Biochemist: What is the target, and where does the antibody sit on it?

Structural biologist: It is a bacterial iron-only hydrogenase system regulator, or possibly one domain of it. The antibody Fv is modelled against a largely helical surface with both charged and greasy side chains. Every structure and outcome here is an in silico prediction, with nothing measured.

Biochemist: Here is the target sequence: MRKRIIFGVQVTNRIKNALEIQEILTEFGCNIKTRLGLHEVTETVCSTLGILILEMYGDIKQIKDMETRLKAVQGIVVKKMVFEE

And the starting Fv: VH: EVQLQESGPSLVKPSQTLSLTCSVTGDSLTVGPWSWIRKFPGNKLEYMGYIISETQEFYHPSLKSRISITRDTSKNQYYLQLNSVTTEDTATYYCARKSGEYWGQGTSVTVSS VL: DIVLTQSPATLSVTPGDSVSLSCRASQSIELFLHWYQQKSHESPRLLIKYAFFLMSGIPSRFSGSGSGTDFTLSINSVETEDFGMYFCQQSNTRLRTFGGGTKLEIK

Backbone model:
Amino acid sequence: MRKRIIFGVQVTNRIKNALEIQEILTEFGCNIKTRLGLHEVTETVCSTLGILILEMYGDIKQIKDMETRLKAVQGIVVKKMVFEE
Amino acid sequence: EVQLQESGPSLVKPSQTLSLTCSVTGDSLTVGPWSWIRKFPGNKLEYMGYIISETQEFYHPSLKSRISITRDTSKNQYYLQLNSVTTEDTATYYCARKSGEYWGQGTSVTVSS
Amino acid sequence: DIVLTQSPATLSVTPGDSVSLSCRASQSIELFLHWYQQKSHESPRLLIKYAFFLMSGIPSRFSGSGSGTDFTLSINSVETEDFGMYFCQQSNTRLRTFGGGTKLEIK
Repeated sequence: MRKRIIFGVQVTNRIKNALEIQEILTEFGCNIKTRLGLHEVTETVCSTLGILILEMYGDIKQIKDMETRLKAVQGIVVKKMVFEE
Repeated sequence: EVQLQESGPSLVKPSQTLSLTCSVTGDSLTVGPWSWIRKFPGNKLEYMGYIISETQEFYHPSLKSRISITRDTSKNQYYLQLNSVTTEDTATYYCARKSGEYWGQGTSVTVSS
Repeated sequence: DIVLTQSPATLSVTPGDSVSLSCRASQSIELFLHWYQQKSHESPRLLIKYAFFLMSGIPSRFSGSGSGTDFTLSINSVETEDFGMYFCQQSNTRLRTFGGGTKLEIK
């Protein structure tokens, strides 16, 4: 029973929140198979990542722990897609 | 309000195991990672390690062979176990939330014959 | 290991003086540097997170600056309650490390 888990993490413009997220990514680096940054482009934007797409890897309990940590960061939105194979 | 409190022996003999308990109130242990930090005589601080979950811990490399950090979420407590202590382990031990905003009051531990 | 070197080891000042405390990292830690205060018989108190974000309840006379390897904690017009130990701590790696501390004492 194999699961594919993808997180979508919406990041605000607040630098403090981005630094908190980066610390979590560092802690759970072994649970991240692929990391994609989606960038918002508007008339004035030359700046911030708006969404991170994370393809998860490894132990389901560790992935759940990471989800819990991400959801505790103020001012971000975490969505999860689960594909069962 | 989150509060942390250390408890355990103040005197441990060399070669024995130091066991400390941190009791947490005001928040669940599952909200964030929880740390053990010690302060040696002479004001030197060492980050000993932290626990995220039963399967995710991090330990200072110099302690890895003899340290264990565990938790009991039903009691909202987490624990430090340090095996084979020597006089060099004499320190004030703190439990703290890894993010750094909440600390226990500290417990002084002396390792002596 | 990332080594944090704090200077000076001791800083003797009169209340009302403005001071700067230095923390230097052995390699870049970007903005992952935090400042703590510890008074006698108290637990460490987080003052500044991520080099320059002042924690809630900390007086505005405290400020932080720097990035990469060189960081400064500034206290404008030191007050009597500010005397004690100051530590920097990095979180750029899973192995968190502290600086050796600066003692701020009354002259």

Numbering runs sequentially along each chain. H: and L: mark the antibody's heavy and light chains, and unprefixed residues are the target's. Each design is compared with the working design, the best so far. Would L:F32I+L:Y50V be preferred for engaging the target?

Structural biologist: No, the starting design is predicted to bind far better. Its L:Phe32 rests on Leu19, Gln22 and Glu23, while L:Tyr50 covers Lys16, Leu19, Glu20 and Glu23, hydrogen-bonding to the last. The variant has no reliable pose. Small branched side chains probably cannot replace that ring surface, though the swaps' effects can't be separated.

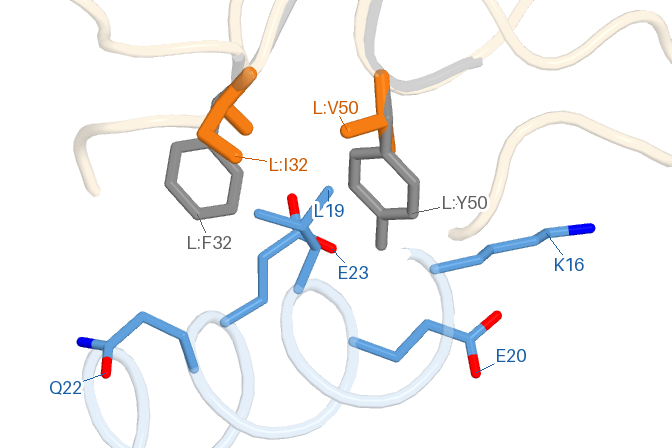
L:Y50V and L:F32I laid onto the earlier pose near Lys16, Leu19, Glu20, Gln22 and Glu23, with old side chains gray, new ones orange and target residues blue. In every panel, a dashed line is a polar contact in that particular model; some don't hold up in repeat predictions, and the text doesn't count them.

Biochemist: Could H:V31G+H:G32A boost binding?

Structural biologist: No, predicted binding stays about level. Both CDR-H1 positions only graze Arg69. H:Gly31 still does, H:Ala32 loses touch, and L:Arg94 settles against Glu27. There seems little to lose at this edge.

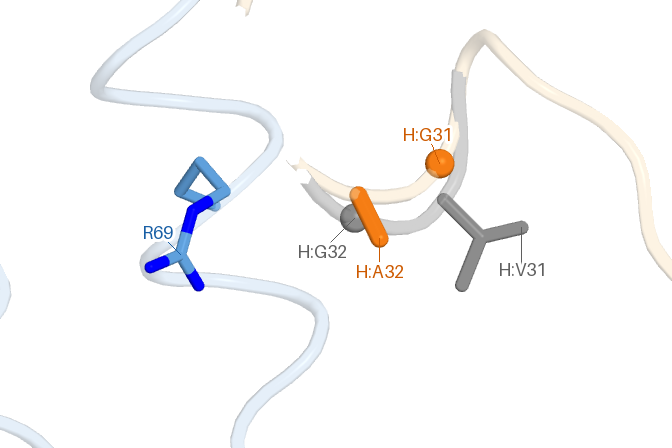
H:V31G and H:G32A beside Arg69.

Biochemist: Rate H:S53G+L:L31V+L:F32S: helps, hurts, or neutral?

Structural biologist: It hurts, in the prediction. L:Val31 still meets Leu19, but L:Ser32 keeps none of the ring's contacts. In CDR-H2, glycine lacks the hydroxyl with which H:Ser53 bonded to Asp65. The H:Glu54 backbone picks up Asp65, but the loop loses its bonds to Gln62 and Asn31. Either chain could be responsible.

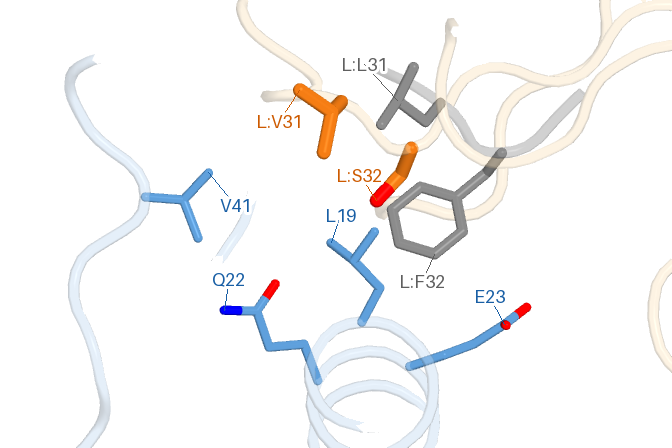
L:F32S and L:L31V with Leu19, Gln22, Glu23 and Val41.

Biochemist: True or false: H:W34S+H:Q56I would outperform the working design.

Structural biologist: False, they are predicted to roughly tie. H:34 has no stable contact either way. H:Ile56 packs against Phe28 and Gln62 as glutamine did, but cannot hydrogen-bond to Asn31. L:Arg94 gains a bond to the Thr26 backbone, H:Pro33 leaves Arg69, and H:Lys98 loses both its salt bridge to Glu27 and its unfavorable closeness to Arg69. These may cancel out.

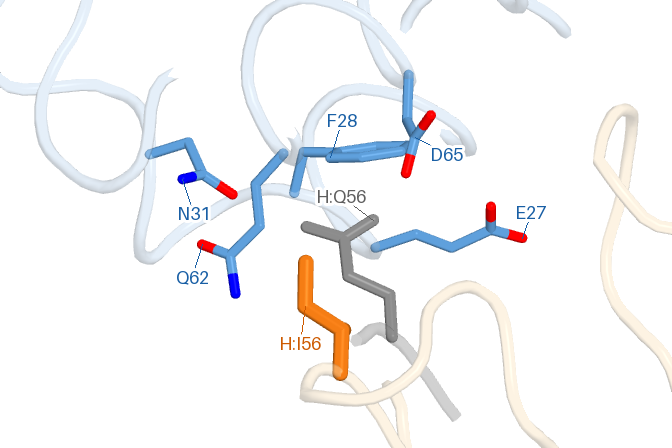
H:Q56I among Glu27, Phe28, Asn31, Gln62 and Asp65.

Biochemist: Should H:V31G+H:Q56I be avoided?

Structural biologist: Not necessarily; it is computed to be neutral. H:Gly31 gives up a faint touch on Arg69, and H:Ile56 again keeps the packing without the Asn31 bond, which suggests that bond is dispensable.

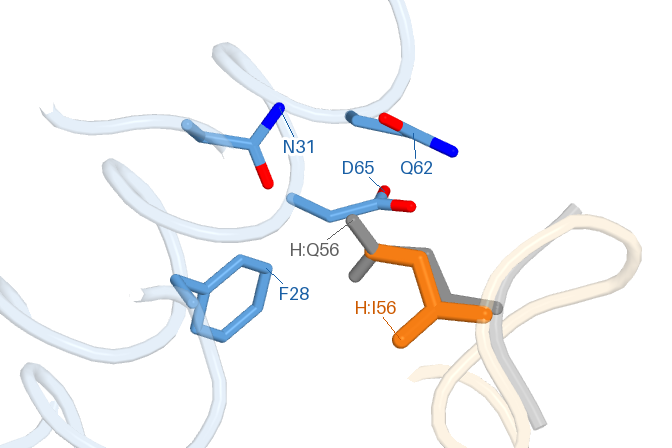
H:Q56I with Phe28, Asn31, Gln62 and Asp65.

Biochemist: Would H:E54D+H:Q56I be preferred?

Structural biologist: No, neither design is expected to bind better. H:54 makes no lasting contact as either acid, H:Ile56 behaves as before, and H:Thr55 adds a hydrogen bond to Gln62 without evident benefit.

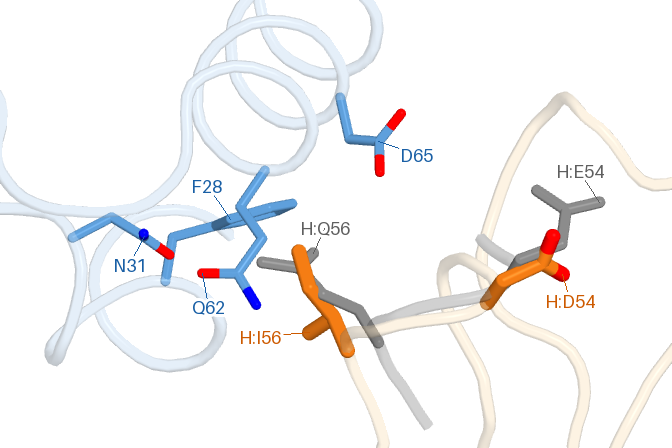
H:Q56I and H:E54D near Phe28, Asn31, Gln62 and Asp65.

Biochemist: Could L:L31V+L:Y50R strengthen binding?

Structural biologist: No, predicted binding falls sharply, and no dependable pose emerges. Arginine might seem to suit Glu20 and Glu23, but the tyrosine also lay against Lys16 and Leu19, which probably suit a neutral ring. L:Val31 still reached Leu19 in an earlier design, so I suspect L:50, without proof.

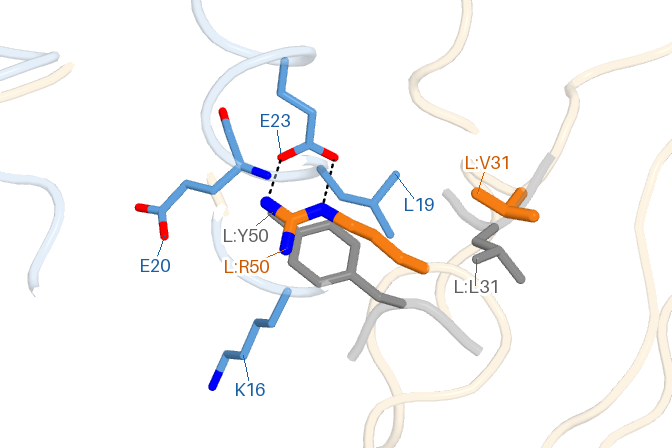
L:Y50R and L:L31V with Lys16, Leu19, Glu20 and Glu23.

Biochemist: How would you rate H:K98R+L:S91D?

Structural biologist: It is predicted to hurt. In CDR-H3, H:Arg98 preserves lysine's packing and salt bridge with Glu27, and no longer crowds Arg69. In CDR-L3, however, L:Ser91 hydrogen-bonded to Glu23, and aspartate puts a negative charge against that acid. Repulsion is the likelier cause.

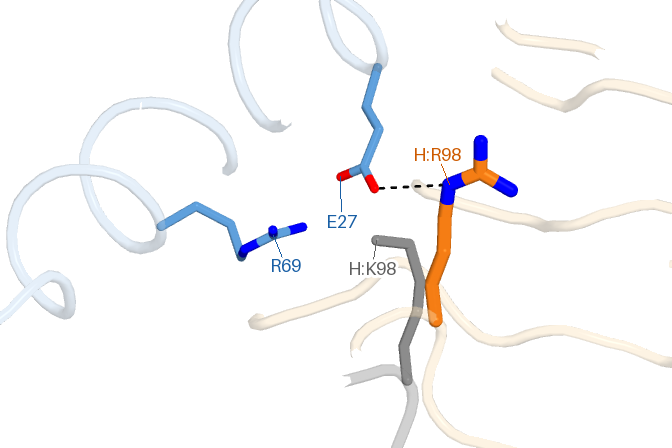
H:K98R with Glu27 and Arg69.

Biochemist: True or false: L:F53I+L:S91R would beat the working design.

Structural biologist: False, it is expected to underperform. L:Arg91 forms a salt bridge with Glu23, but L:Phe32 comes off that residue, L:Tyr50 leaves Lys16, and H:Lys98 loses its bridge. L:Ile53 keeps Lys16 while ceding Ile15 to L:Phe52. CDR-H1 gains contacts with Arg69 and Glu27, apparently too little. Arginine's bulk may unsettle the neighboring rings.

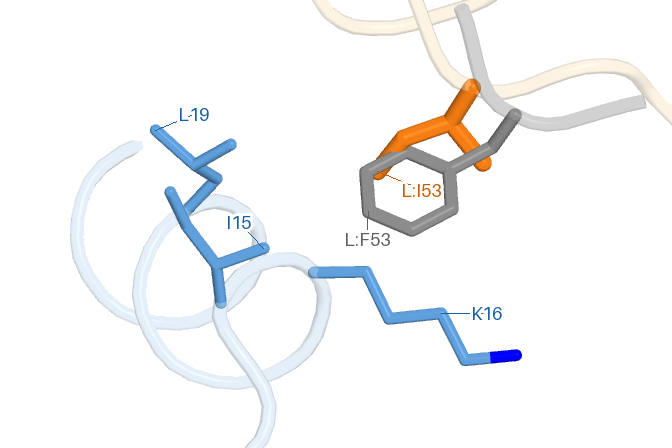
L:F53I beside Ile15, Lys16 and Leu19.

Biochemist: Should H:G32A+H:Q56I+L:L95H be avoided?

Structural biologist: No, it boosts predicted binding and becomes the working design. H:Ala32 brushes Arg69 as glycine did, H:Ile56 holds Phe28 and Gln62 without the Asn31 bond, and L:95 stays off the target. H:Thr55 trades its backbone bond to Gln62 for a side-chain one, and L:Arg94 bonds to the Thr26 backbone. Both new bonds also appeared in neutral designs, so contacts don't readily explain the gain. Only L:L95H is a new swap, but it may depend on its partners.

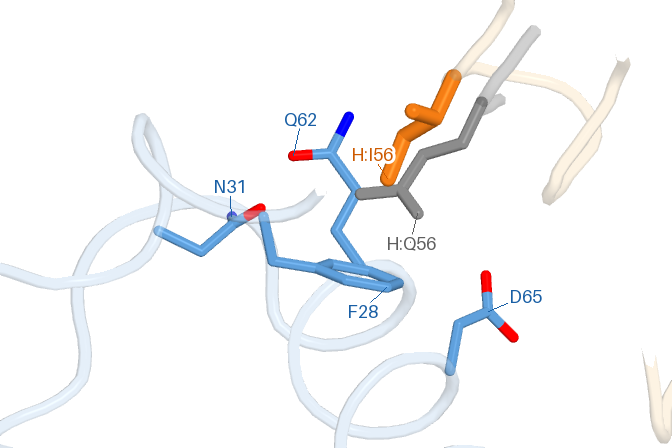
H:Q56I facing Phe28, Asn31, Gln62 and Asp65.

Biochemist: Would H:P33Q+L:L31E be preferred over this new working design?

Structural biologist: No, the working design is predicted to bind better. H:Gln33 adds a hydrogen bond to proline's packing on Arg69, and L:Arg96 gains a salt bridge to Glu27. But L:Glu31 sets a charge against greasy Leu19, where leucine was a natural match. That, or losing proline's rigidity, may outweigh the new bonds.

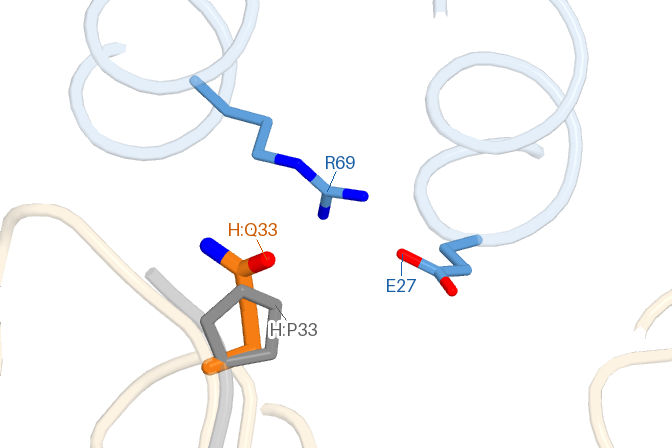
H:P33Q near Glu27 and Arg69.

Biochemist: Could H:V31G+H:E54D improve binding?

Structural biologist: Yes, it likely does, and both swaps are carried forward. H:Val31 skimmed Thr68, Arg69 and Ala72; glycine skims just the first two. H:Asp54 now lightly touches Asp65, and the framework residue H:Arg71 forms a salt bridge with that target acid. Smaller side chains may let the bridge form. Each swap appeared earlier in neutral designs, so the pairing or the background seems to matter.

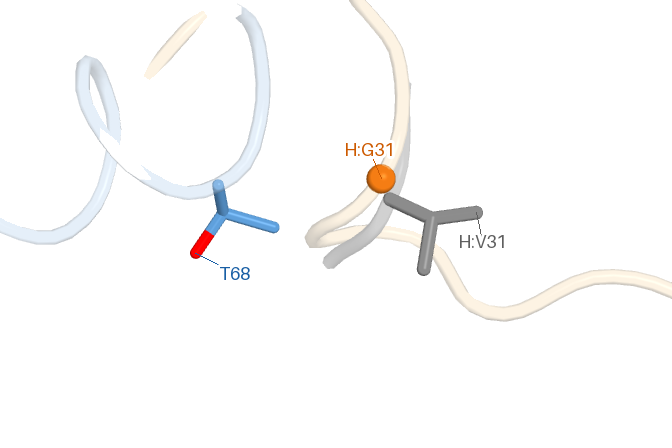
H:V31G next to Thr68.

Biochemist: Does H:I56L+L:F32L help, hurt, or do neither?

Structural biologist: It hurts predicted binding. H:Leu56 keeps Phe28 but loses Gln62, L:Leu32 keeps Leu19 and Glu23 but loses Gln22, and the H:Arg71 bridge goes. Both positions stay greasy yet cover less, so shape probably counts too.

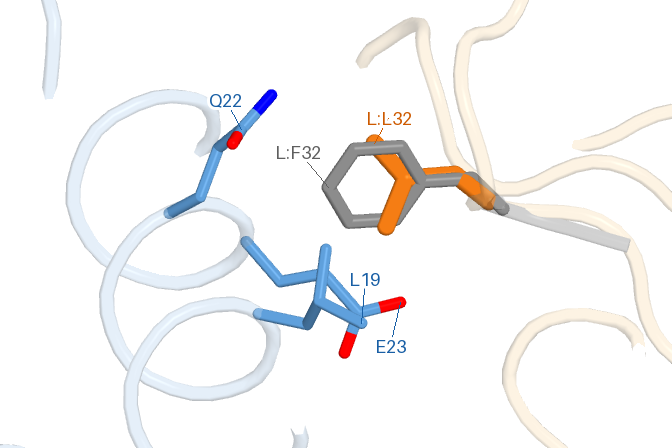
L:F32L with Leu19, Gln22 and Glu23.

Biochemist: True or false: H:F58Y+L:L31R would come out ahead.

Structural biologist: False, it falls behind in the prediction. H:Phe58 packed against Glu27, whereas tyrosine hydrogen-bonds to its backbone. L:Arg31 hardly reaches Leu19, and the H:Arg71 bridge is lost again. Both charges tried at L:31 have accompanied a decline, consistent with Leu19 wanting a nonpolar partner.

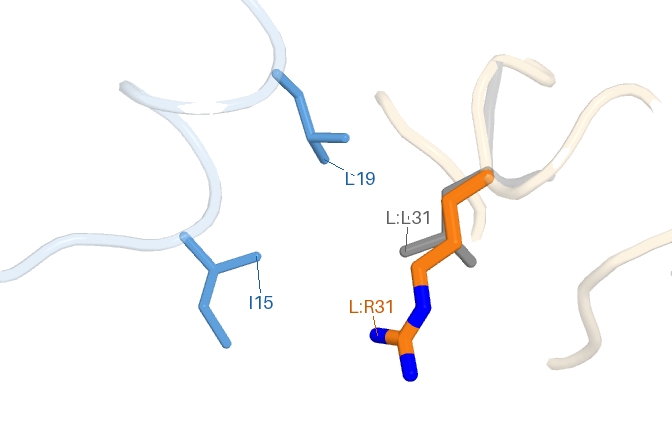
L:L31R near Ile15 and Leu19.

Biochemist: Should H:G31N+H:S53T be avoided?

Structural biologist: Yes, computed binding drops. H:Asn31 grazes Arg69 but no longer Thr68. H:Thr53 still leans on Asp65, yet loses serine's hydrogen bond despite having a hydroxyl, and H:Arg71 lets go of Asp65 too. Glycine at H:53 also lost the bond, so serine may offer the right group in the right space.

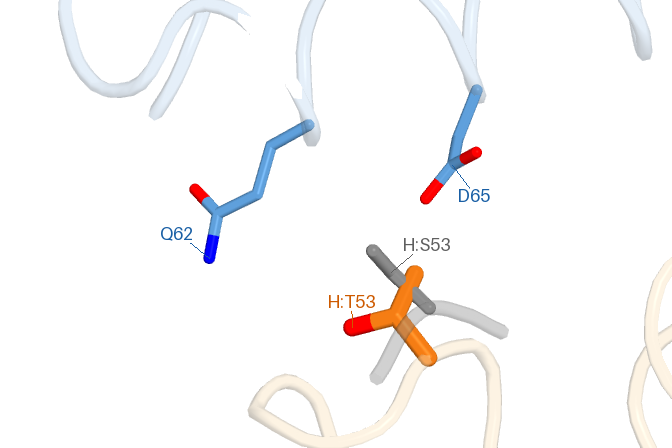
H:S53T beside Gln62 and Asp65.

Biochemist: Would L:Y50W+L:F53K+L:S91K be preferred?

Structural biologist: No, the working design has the better predicted binding. L:Trp50 keeps a hydrogen bond to Glu23 but packs only against Leu19 and Glu20. L:Lys53 abandons Ile15 and Lys16, while L:Lys91 trades serine's bond for packing on Glu23 and lies near the like-charged Arg69. The pose shifts: H:Tyr50 moves from Glu27 to Asp65 and Arg69, and H:Ile52 leaves Glu27 and Phe28. Light-chain changes can apparently dislodge the heavy chain too.

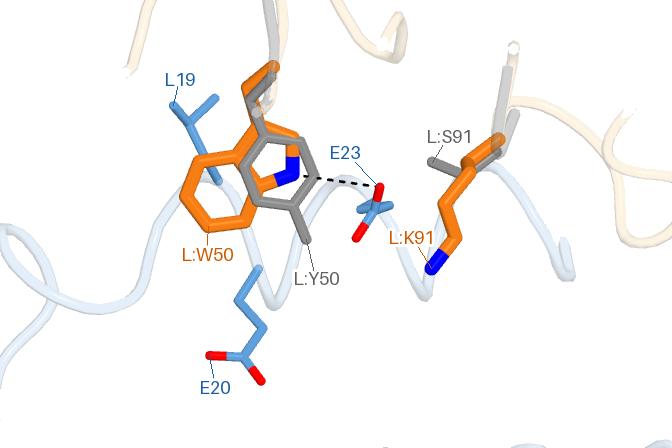
L:Y50W and L:S91K with Leu19, Glu20 and Glu23, the old binder laid onto the new pose.

Biochemist: Could H:W34S+H:S99N boost binding?

Structural biologist: Yes, it likely does, and this becomes the working design. H:34 still makes no stable contact, and H:Asn99 just brushes Glu23, where serine made none. H:Lys98 is no longer close to Arg69, which may ease repulsion, but its salt bridge to Glu27 goes, as does one from L:Arg96 to Glu23. The contacts leave this gain largely unexplained.

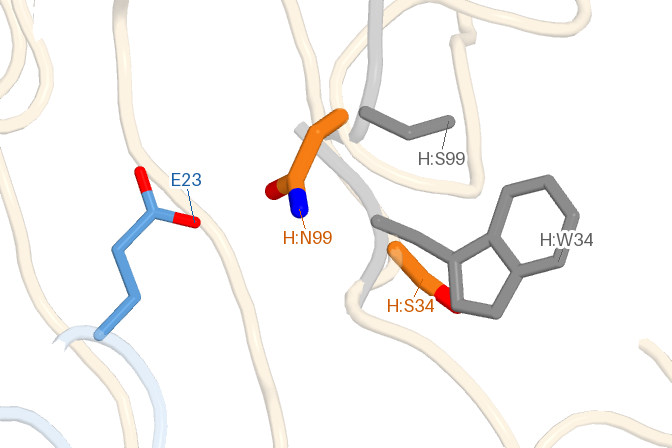
H:S99N and H:W34S with Glu23.

Biochemist: Rate H:F58L+L:F53M.

Structural biologist: It hurts, by prediction. H:Leu58 keeps only a trace of the ring's contact with Glu27. L:Met53 retains Lys16 and adds Ile15, which L:Phe52 also reaches, and H:Asp54 gains a salt bridge to Lys61. However, L:Tyr50 slips off Lys16, and L:Arg94 exchanges its Thr26 bond for packing. Flat rings may seat these loops better than flexible chains.

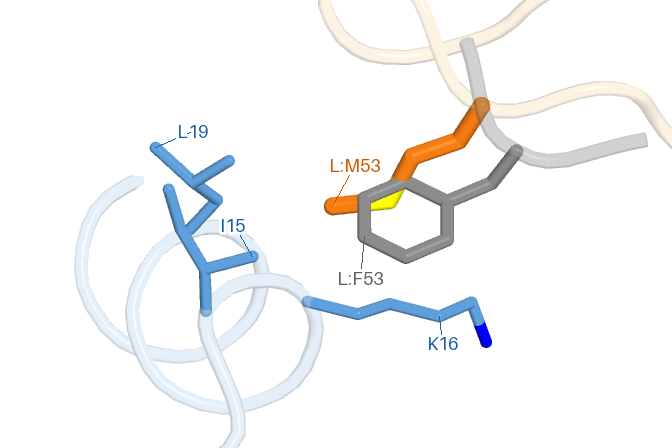
L:F53M with Ile15, Lys16 and Leu19.

Biochemist: Which design is best overall?

Structural biologist: The one carrying H:V31G+H:G32A+H:W34S+H:E54D+H:Q56I+H:S99N+L:L95H. It is predicted to bind far better than the start, with a confidently modelled interface.

Its sequence is: VH: EVQLQESGPSLVKPSQTLSLTCSVTGDSLTGAPSSWIRKFPGNKLEYMGYIISDTIEFYHPSLKSRISITRDTSKNQYYLQLNSVTTEDTATYYCARKNGEYWGQGTSVTVSS VL: DIVLTQSPATLSVTPGDSVSLSCRASQSIELFLHWYQQKSHESPRLLIKYAFFLMSGIPSRFSGSGSGTDFTLSINSVETEDFGMYFCQQSNTRHRTFGGGTKLEIK

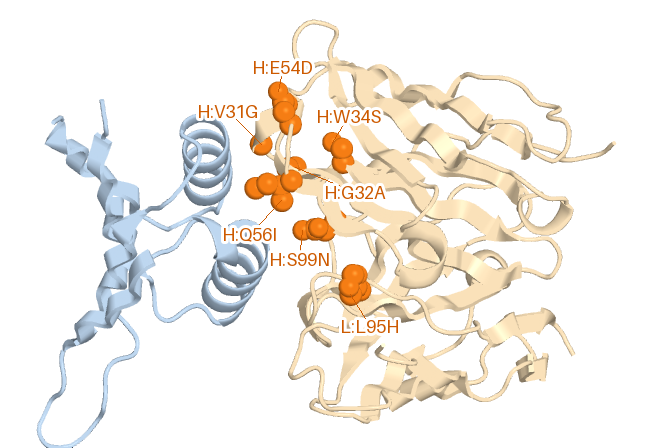
The whole final complex, target pale blue and binder pale orange, with side chains that differ from the start as orange spheres.

Biochemist: So what does this target want from a binder?

Structural biologist: Along the helix from Lys16 to Glu23, the predictions favor aromatic rings at L:Phe32, L:Tyr50 and L:Phe53, nonpolar L:Leu31 against Leu19, and small, neutral L:Ser91 joining the tyrosine in bonding to Glu23. Around Glu27 and Phe28 they favor packing from H:Tyr50, H:Ile52, H:Ile56 and H:Phe58, with L:Arg96 pairing with Glu27 and L:Arg94 bonding to the Thr26 backbone. On the other helix, H:Ser53 and H:Arg71 hold Asp65, H:Thr55 bonds to Gln62, and H:Pro33 rests on Arg69.

They disfavor replacing those light-chain rings or H:Phe58, putting charges at L:31 or L:91, and disturbing the bonds to Asp65. An added salt bridge is no guarantee of improvement. Since swaps always came in groups, these preferences are inferences, but the predicted gains came from keeping that core and adjusting mostly its margins.